Shaping a minibinder for an Algoriphagus DUF5640 protein

The target is a DUF5640 domain-containing protein from Algoriphagus. Its site is a largely hydrophobic stretch of beta strands bordered by more polar loops.

Target sequence: MNFKKIAMLCFVLLMAGMTAYAQSDITGKWAATLAGPQGEMELIFNYKVDKGIVTGTIGSQMGEIALKNGKIEGEKFSYDFAFQNMTFKHNGEQISENEIVVKSERGEMKLTRVKE

Starting binder, 94 residues: MSNREKIIADLKQILVYVEDIKKAKSNEAVVAALVMMQYLLNRIKKYAEEGDDELIKIYNEVVSDPGNASEDEEQDKELKKFEKKVRKALKKLQ

A model of the two together, with the target as the first chain:
């Protein structure tokens, strides 16, 4: 294999990695750990993407809340988190294959993919 | 404990989470409090259904048909409305 073929292969592998990352396949299970008054709690985010629509839930072992108005375009997505008459807008971005950052007016939260 | 007393305890815990949301400095803290409050509301519903019509009526007043909030600025207003319903339910039960 000559030097030109090696360089092209490295470039294609680099581009393929960037392309896969940019496609934002957030379907799956993601976790965030938070410190609460009674210690650490794990939140589980279940996302499903279908034709640019995001559906799913946010929850814990005790209970969960469904998402609404979820949309994804590229590596960026958004949804609403509702409780009673309160709506909490969230904007997310997939940073890598296994890492999402979700932002709201109160800051940001890092989610890590849960392998199945 | 009676179902009435169990409901009172859970409503008081919901008020603690309401304060946690008001003080929250992180997205995780808000989301965690909301998930816990939904769990407590579901448990209160179960206790009310195992109890009597008075308890069911009180539960329905806490979760009664709310208006649709459409903007983030209204979250503080809606949180206060919800808190007021919880406190009113506590007064009726205690």
């Amino acid at each position: 294999m000559n030097f030109k073929k090696i360089a092209m292969l490295c470039f294609v592998l680099l581009m393929a990695g960037m392309t896969a990352y940019a496609q934002s396949d957030i379907t799956g299970k993601w976790a965030a750990t938070l410190a609460g008054p009674q210690g650490e709690m794990e939140l589980i985010f279940n996302y499903k993407v279908d034709k640019g629509i995001v559906t799913g839930t946010i929850g814990s072992q005790m209970g969960e809340i469904a998402l609404k108005n979820g949309k994804i375009e590229g590596e960026k997505f958004s949804y609403d988190f509702a409780f009673q008459n309160m709506t909490f807008k969230h904007n997310g971005e997939q940073i890598s294959e296994n890492e999402i950052v979700v932002k709201s007016e109160r800051g940001e939260m890092k989610l890590t993919r849960v392998k199945e | 404990m009676s179902n009435r007393e169990k409901i009172i305890a859970d409503l008081k815990q919901i008020l603690v989470y309401v304060e946690d949301i008001k003080k929250a400095k992180s997205n995780e803290a808000v989301v965690a409090a909301l998930v816990m409050m939904q769990y407590l509301l579901n448990r209160i519903k179960k206790y009310a259904e195992e109890g009597d019509d008075e308890l069911i009526k009180i539960y329905n007043e806490v979760v009664s048909d709310p208006g649709n909030a459409s903007e983030d600025e209204e979250q503080d207003k809606e949180l206060k409305k919800f808190e007021k319903k919880v406190r009113k339910a506590l007064k009726k039960l205690q």

The binder lays its second helix across target residues including Leu43, Phe81, Phe83 and Phe88, while a loop and its fourth helix meet the edge around target Gln84 and Asn85. Every structure, and every call on whether binding rises, falls or holds, is computed rather than measured. Each mutant is made from the incumbent, the best binder so far, and compared with it; only improvements carry forward.

What's the binding outcome of tyrosine in place of Asn27, with arginine in place of both Met37 and Gln38?

Prediction: A large reduction. Originally, Asn27 hydrogen-bonds to target Ser104, and the other two rest against target Phe83. The mutant cannot be placed reliably. Two charges beside a hydrophobic patch may be costly, but no mutation can be singled out.

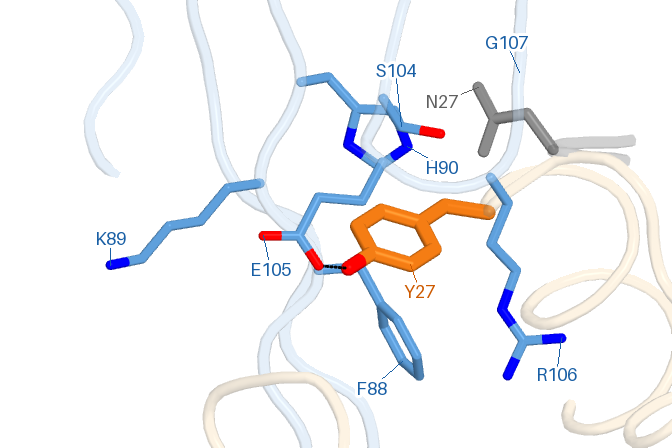
Tyrosine (orange) in place of Asn27 (gray), with target residues including His90, Ser104 and Arg106 in blue. Dashes in these pictures mark polar contacts in a single prediction; a bond that most other predictions lack is treated as absent in the text.

Are arginine in place of Asn27, serine in place of Val35 and phenylalanine in place of Gln38 a help, a hindrance, or neither?

Prediction: A major hindrance. The original side chains meet target Ser104, Gly59, Ile65 and Phe83. With no trustworthy bound arrangement for the mutant, contacts cannot show which mutation does the damage.

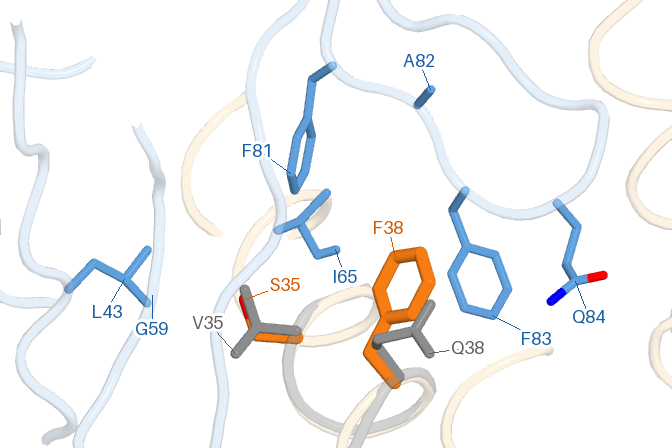
Phenylalanine in place of Gln38 and serine in place of Val35, overlaid on the earlier pose near target Gly59, Ile65 and Phe83.

Quick check on aspartate in place of Val30, glutamate in place of Met36 and serine in place of Phe82: gain, loss, or wash?

Prediction: Wash. Asp30 adds a salt bridge to target Arg106, and Glu36 trades contact with target Met62 for a hydrogen bond to Ser60. Ser82 gives up target Phe83. The new polar bonds may offset the lost packing.

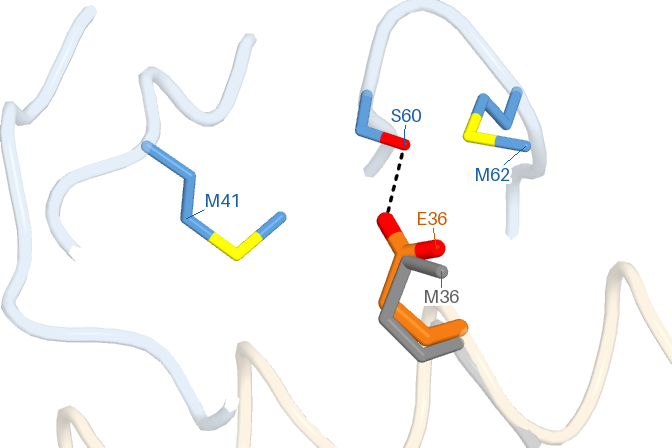
Glutamate in place of Met36, near target Met41, Ser60 and Met62.

What's the binding outcome of isoleucine in place of Ser26?

Prediction: No meaningful shift. This loop position goes from grazing target Arg106 to grazing target Leu34, so the hydrophobic side chain probably buries little surface.

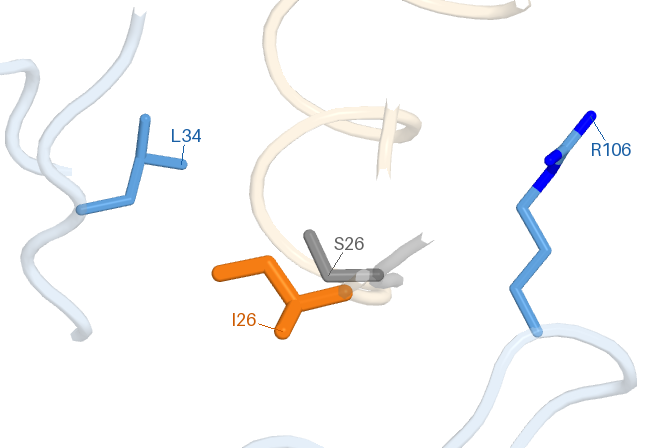
Isoleucine in place of Ser26, near target Leu34 and Arg106.

Do glutamate in place of Asp20, arginine in place of Tyr39 and asparagine in place of Asp72 help, hinder, or neither?

Prediction: Neither, really. Position 20 stays peripheral. Arg39 keeps contact with target Met62 and adds a hydrogen bond to Ser60, though binder Met36 loses its own Met62 contact. Asn72 removes a negative charge near target Glu105, with no net benefit in this combination.

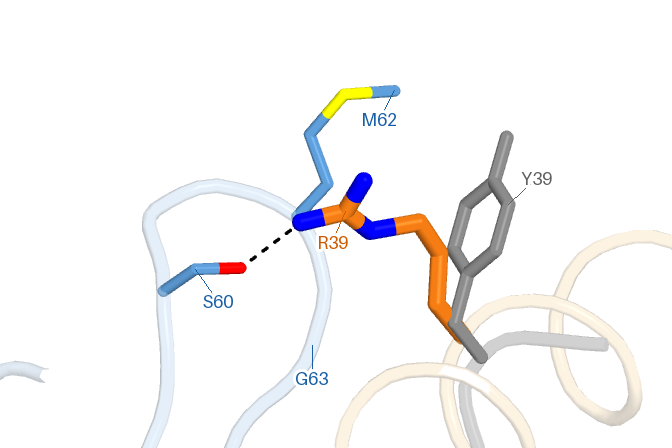
Arginine in place of Tyr39, near target Ser60, Met62 and Gly63.

Methionine in place of Val31 and tryptophan in place of Gln38: gain, loss, or wash?

Prediction: Wash. Both keep their old neighbours and reach further, Met31 to target Ile58 and Phe81, Trp38 to target Gly63 and Glu64. There seems to be room for bulk, but the contacts leave unexplained why it earns nothing.

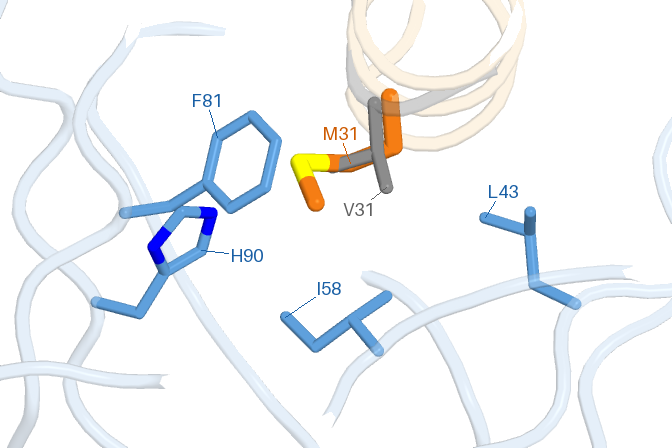
Methionine in place of Val31, near target Leu43, Ile58 and Phe81.

How does binding respond to arginine in place of Val31, proline in place of Asp72 and glutamine in place of Glu78?

Prediction: A reduction. Position 31 leaves target Leu43 for His90 and Met109, and Pro72 holds no lasting contact. New hydrogen bonds from Gln78 and the binder's loop to target Asn85 do not compensate. Charge at a hydrophobic position is a plausible cause, though proline may also disturb the fourth helix.

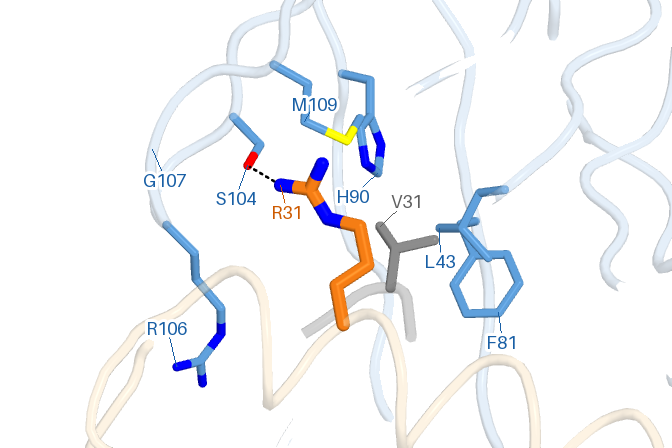
Arginine in place of Val31, near target Leu43, His90 and Met109.

What's your verdict on leucine in place of Gly67 and threonine in place of Ala69: help, hindrance, or neither?

Prediction: Neither. Both loop positions loosen their contact with target Asn85, already faint for Gly67, and the larger side chains find no new partner.

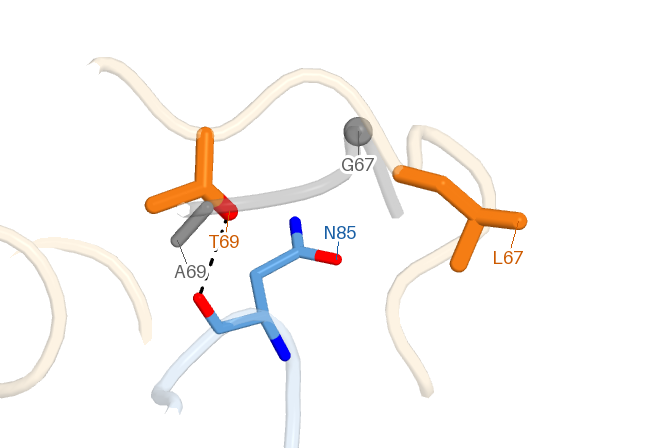
Threonine in place of Ala69 and leucine in place of Gly67, with target Asn85.

Quick check on phenylalanine in place of Leu41: gain, loss, or wash?

Prediction: Wash. The side chain switches from target Phe83 to Gln84, while binder Ala32 picks up target Met41. It looks like an even exchange.

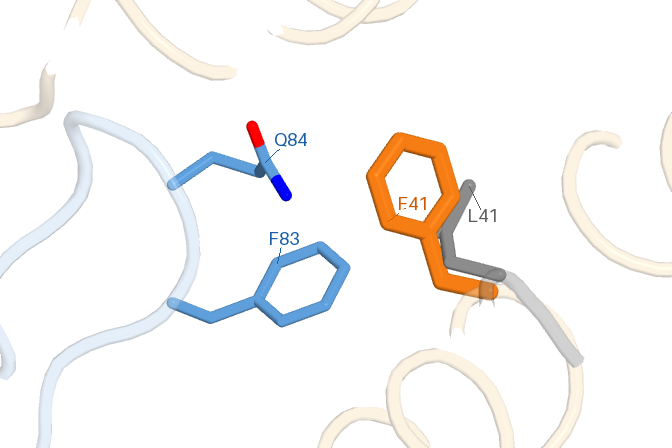
Phenylalanine in place of Leu41, near target Phe83 and Gln84.

What's the outcome of serine in place of Gly67, glutamate in place of Asp72 and asparagine in place of Phe82?

Prediction: No meaningful shift. Ser67 loses a glancing contact, and Glu72 keeps a like charge near target Glu105. Asn82 replaces packing against target Phe83 and Gln84 with a hydrogen bond to the latter. A new salt bridge from binder Asp76 to target Arg106 may help balance things.

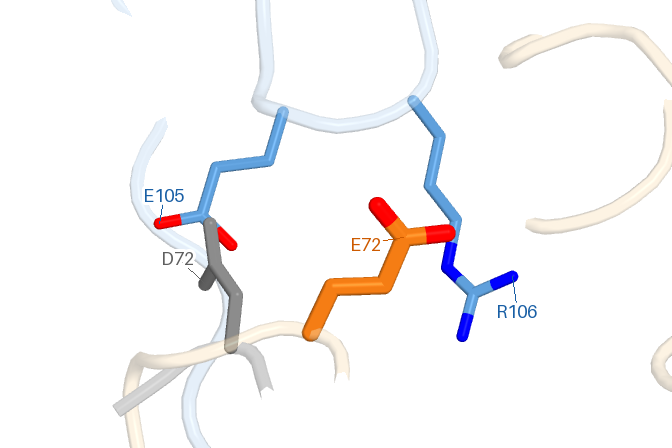
Glutamate in place of Asp72 near target Glu105 and Arg106, with the old binder overlaid on the new pose.

Is tyrosine in place of binder Ala32 a help, a hindrance, or neither?

Prediction: A help. Alanine reaches only target Leu34, whereas tyrosine also covers target Met41, Leu43 and Ser60. The broad ring probably buries hydrophobic surface that a methyl group leaves open. As the sole mutation it earns the credit, and this mutant becomes the incumbent.

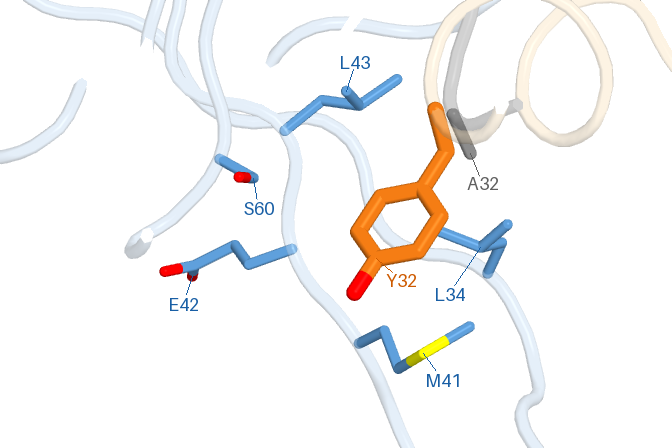
Tyrosine in place of binder Ala32, near target Leu34, Met41, Leu43 and Ser60.

Phenylalanine in place of Met37: gain, loss, or wash?

Prediction: Loss. Either side chain meets target Phe83, but binder Gln38 now loses its contact with that ring. The rigid phenylalanine may upset the local fit, outweighing a new hydrogen bond from binder Lys85 to target Gln84.

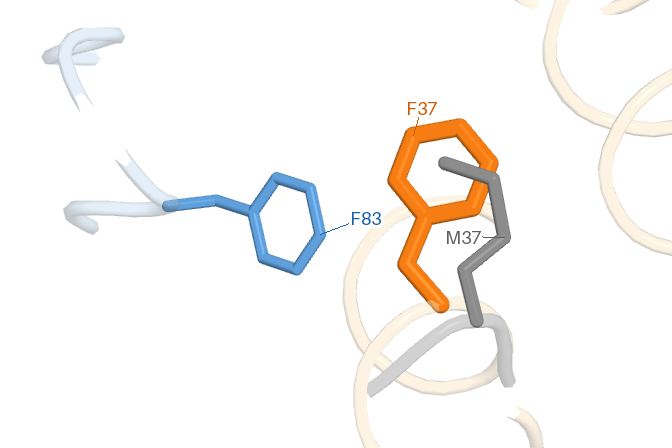
Phenylalanine in place of Met37, beside target Phe83.

What's the binding outcome of leucine in place of Met37?

Prediction: No meaningful shift. Leucine maintains the contact with target Phe83, although binder Leu34 slips off target Phe81. An aliphatic side chain seems to fit here more easily than an aromatic one.

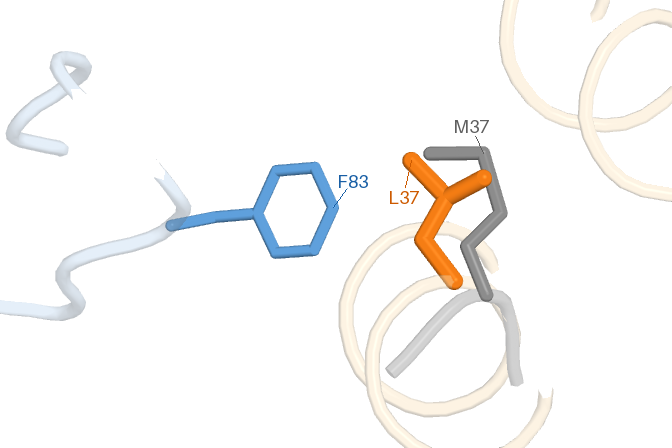
Leucine in place of Met37, beside target Phe83.

Does methionine in place of Glu28 help, hinder, or neither?

Prediction: Neither, really. Methionine keeps target Leu34 and Met109 and spreads over further strand residues, including Met41 and Leu43. Binder Tyr32 meanwhile loses target Leu34, so the two side chains may compete for one patch.

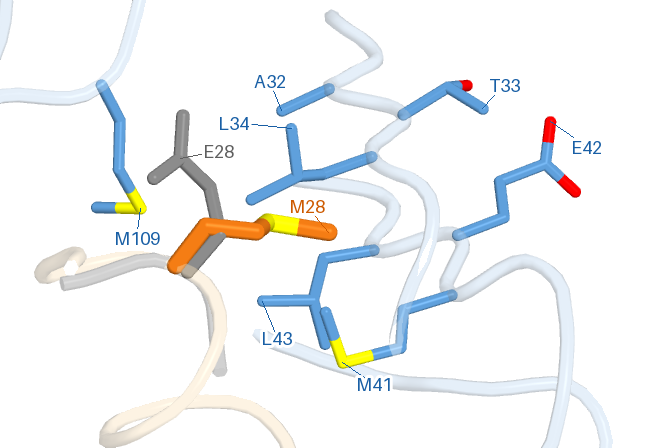
Methionine in place of Glu28, near target Leu34, Met41, Leu43 and Met109.

Quick check on isoleucine in place of Ala29, tryptophan in place of Val30 and tyrosine in place of Gln75: gain, loss, or wash?

Prediction: Wash. Ile29 firms up a faint contact with target Leu34, Trp30 adds target Phe88, and Tyr75 preserves the hydrogen bond to the backbone of target Thr87. Binder Leu79 loses target Met86, perhaps cancelling the benefit.

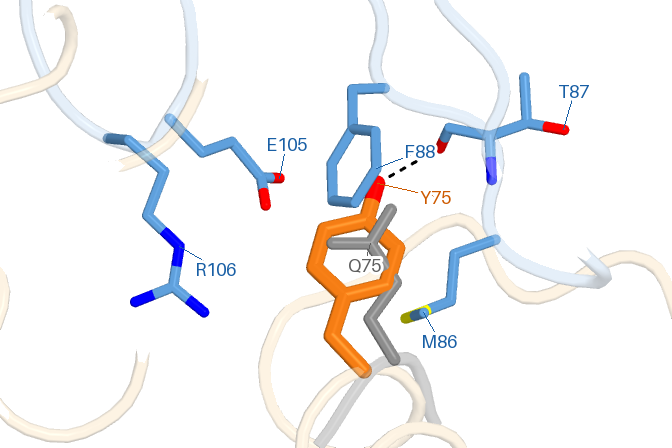
Tyrosine in place of Gln75, near target Met86, Thr87 and Phe88.

What's the outcome of valine in place of binder Leu34, alanine in place of Asp65 and histidine in place of Asn68?

Prediction: An improvement. Val34 keeps target Phe83 and Phe88 but drops Phe81. Ala65 gives up a hydrogen bond to target Asn85, which position 68 still only brushes. These contacts do not explain the result. All three mutations pass into the new incumbent.

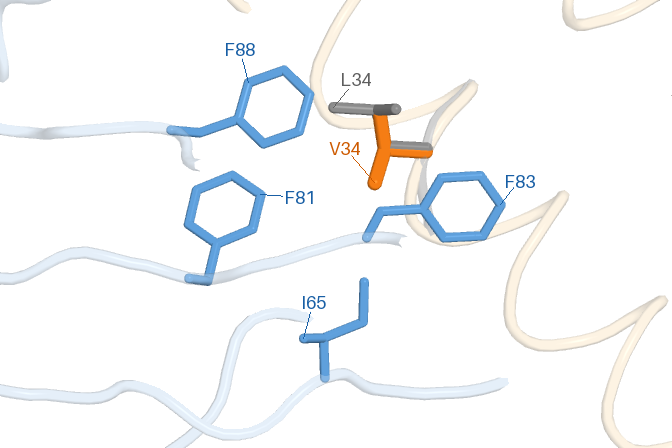
Valine in place of binder Leu34, near target Phe81, Phe83 and Phe88.

Are histidine in place of Asn27 and serine in place of Val62 a help, a hindrance, or neither?

Prediction: A hindrance. His27 keeps the hydrogen bond to target Ser104 and adds one to His90, but stops resting against Arg106. Ser62 loses a light touch on target Gln84. Further polar bonds form elsewhere, so the contacts offer no clear cause.

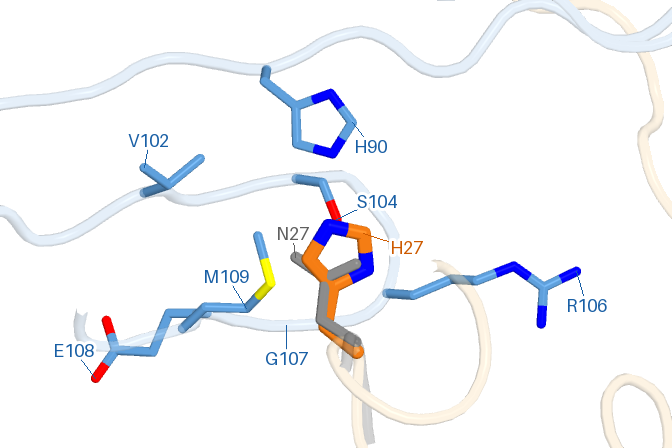
Histidine in place of Asn27, near target His90, Ser104 and Arg106.

Phenylalanine in place of Ile21 and alanine in place of Asp72: gain, loss, or wash?

Prediction: Gain. Ile21 only skims target Arg106, whereas Phe21 lies against both it and Phe88, natural partners for an aromatic ring. Position 72, without a stable contact in the incumbent, now forms backbone hydrogen bonds to target Glu105 and Arg106. Either mutation could be responsible, and both carry forward.

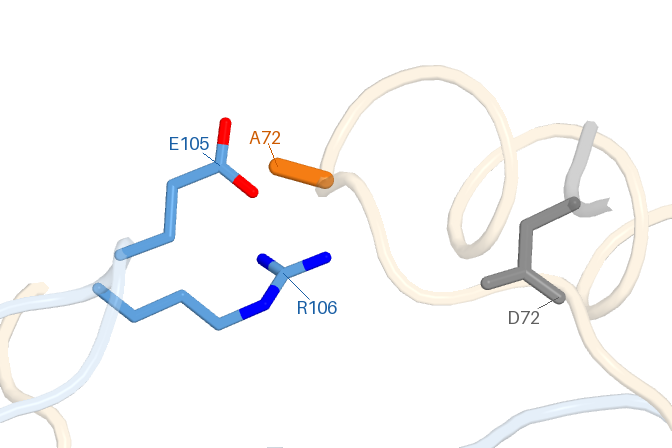
Alanine in place of Asp72 near target Glu105 and Arg106, with the old binder overlaid on the new pose.

What's the binding outcome of valine in place of Ser64 and arginine in place of Lys85?

Prediction: No meaningful shift. Val64 retains the backbone hydrogen bond to target Gln84 and adds contact with Asn85. Binder position 85, previously unengaged, bonds to target Gln84. Such edge bonds may gain little over bonding to water.

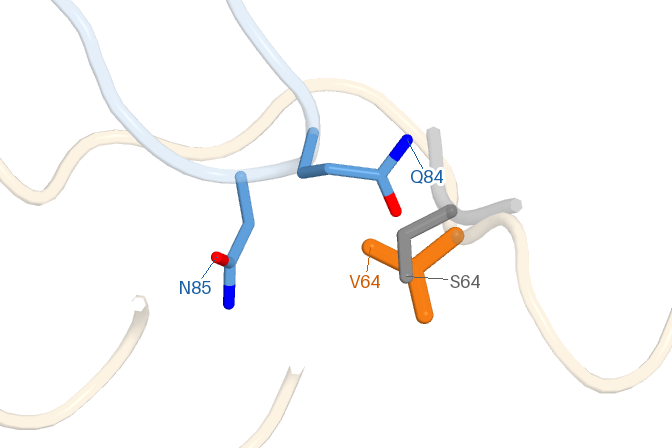
Valine in place of Ser64, near target Gln84 and Asn85.

The best design overall carries Phe21, Tyr32, Val34, Ala65, His68 and Ala72, and is predicted to bind far better than the start.

Its sequence: MSNREKIIADLKQILVYVEDFKKAKSNEAVVYAVVMMQYLLNRIKKYAEEGDDELIKIYNEVVSAPGHASEAEEQDKELKKFEKKVRKALKKLQ

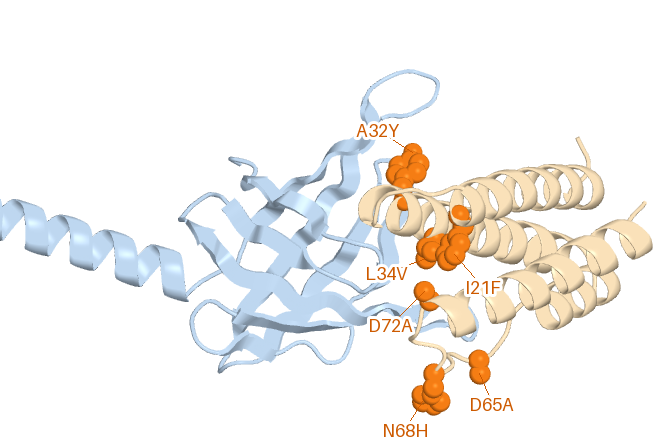
The final complex, with the target pale blue, the binder pale orange and side chains that differ from the start as orange spheres.

The predictions favor a hydrophobic face on the binder's second helix. The clearest preference is tyrosine at position 32, covering target Leu34, Met41 and Leu43. Compact valines serve at binder positions 30, 31, 34 and 35, with Val34 reaching target Phe81 as well as Phe83 and Phe88 in the final model. Methionine or leucine suits position 37, against target Phe83.

Around that core, the favored binder pairs an aromatic residue at 21 with alanine at 72, both beside target Arg106. Binder Asn27 hydrogen-bonds to target His90 and Ser104, binder Gln75 and Asp76 engage target Arg106, and the binder's loop backbone bonds to target Gln84, Asn85 and Thr87.

The predictions argue against phenylalanine at binder position 37. They also suggest caution over replacing Asn27 or putting arginine at 31, 37 or 38, although those mutations appear only alongside others. Extra bulk or hydrogen bonds elsewhere often leave predicted binding unchanged.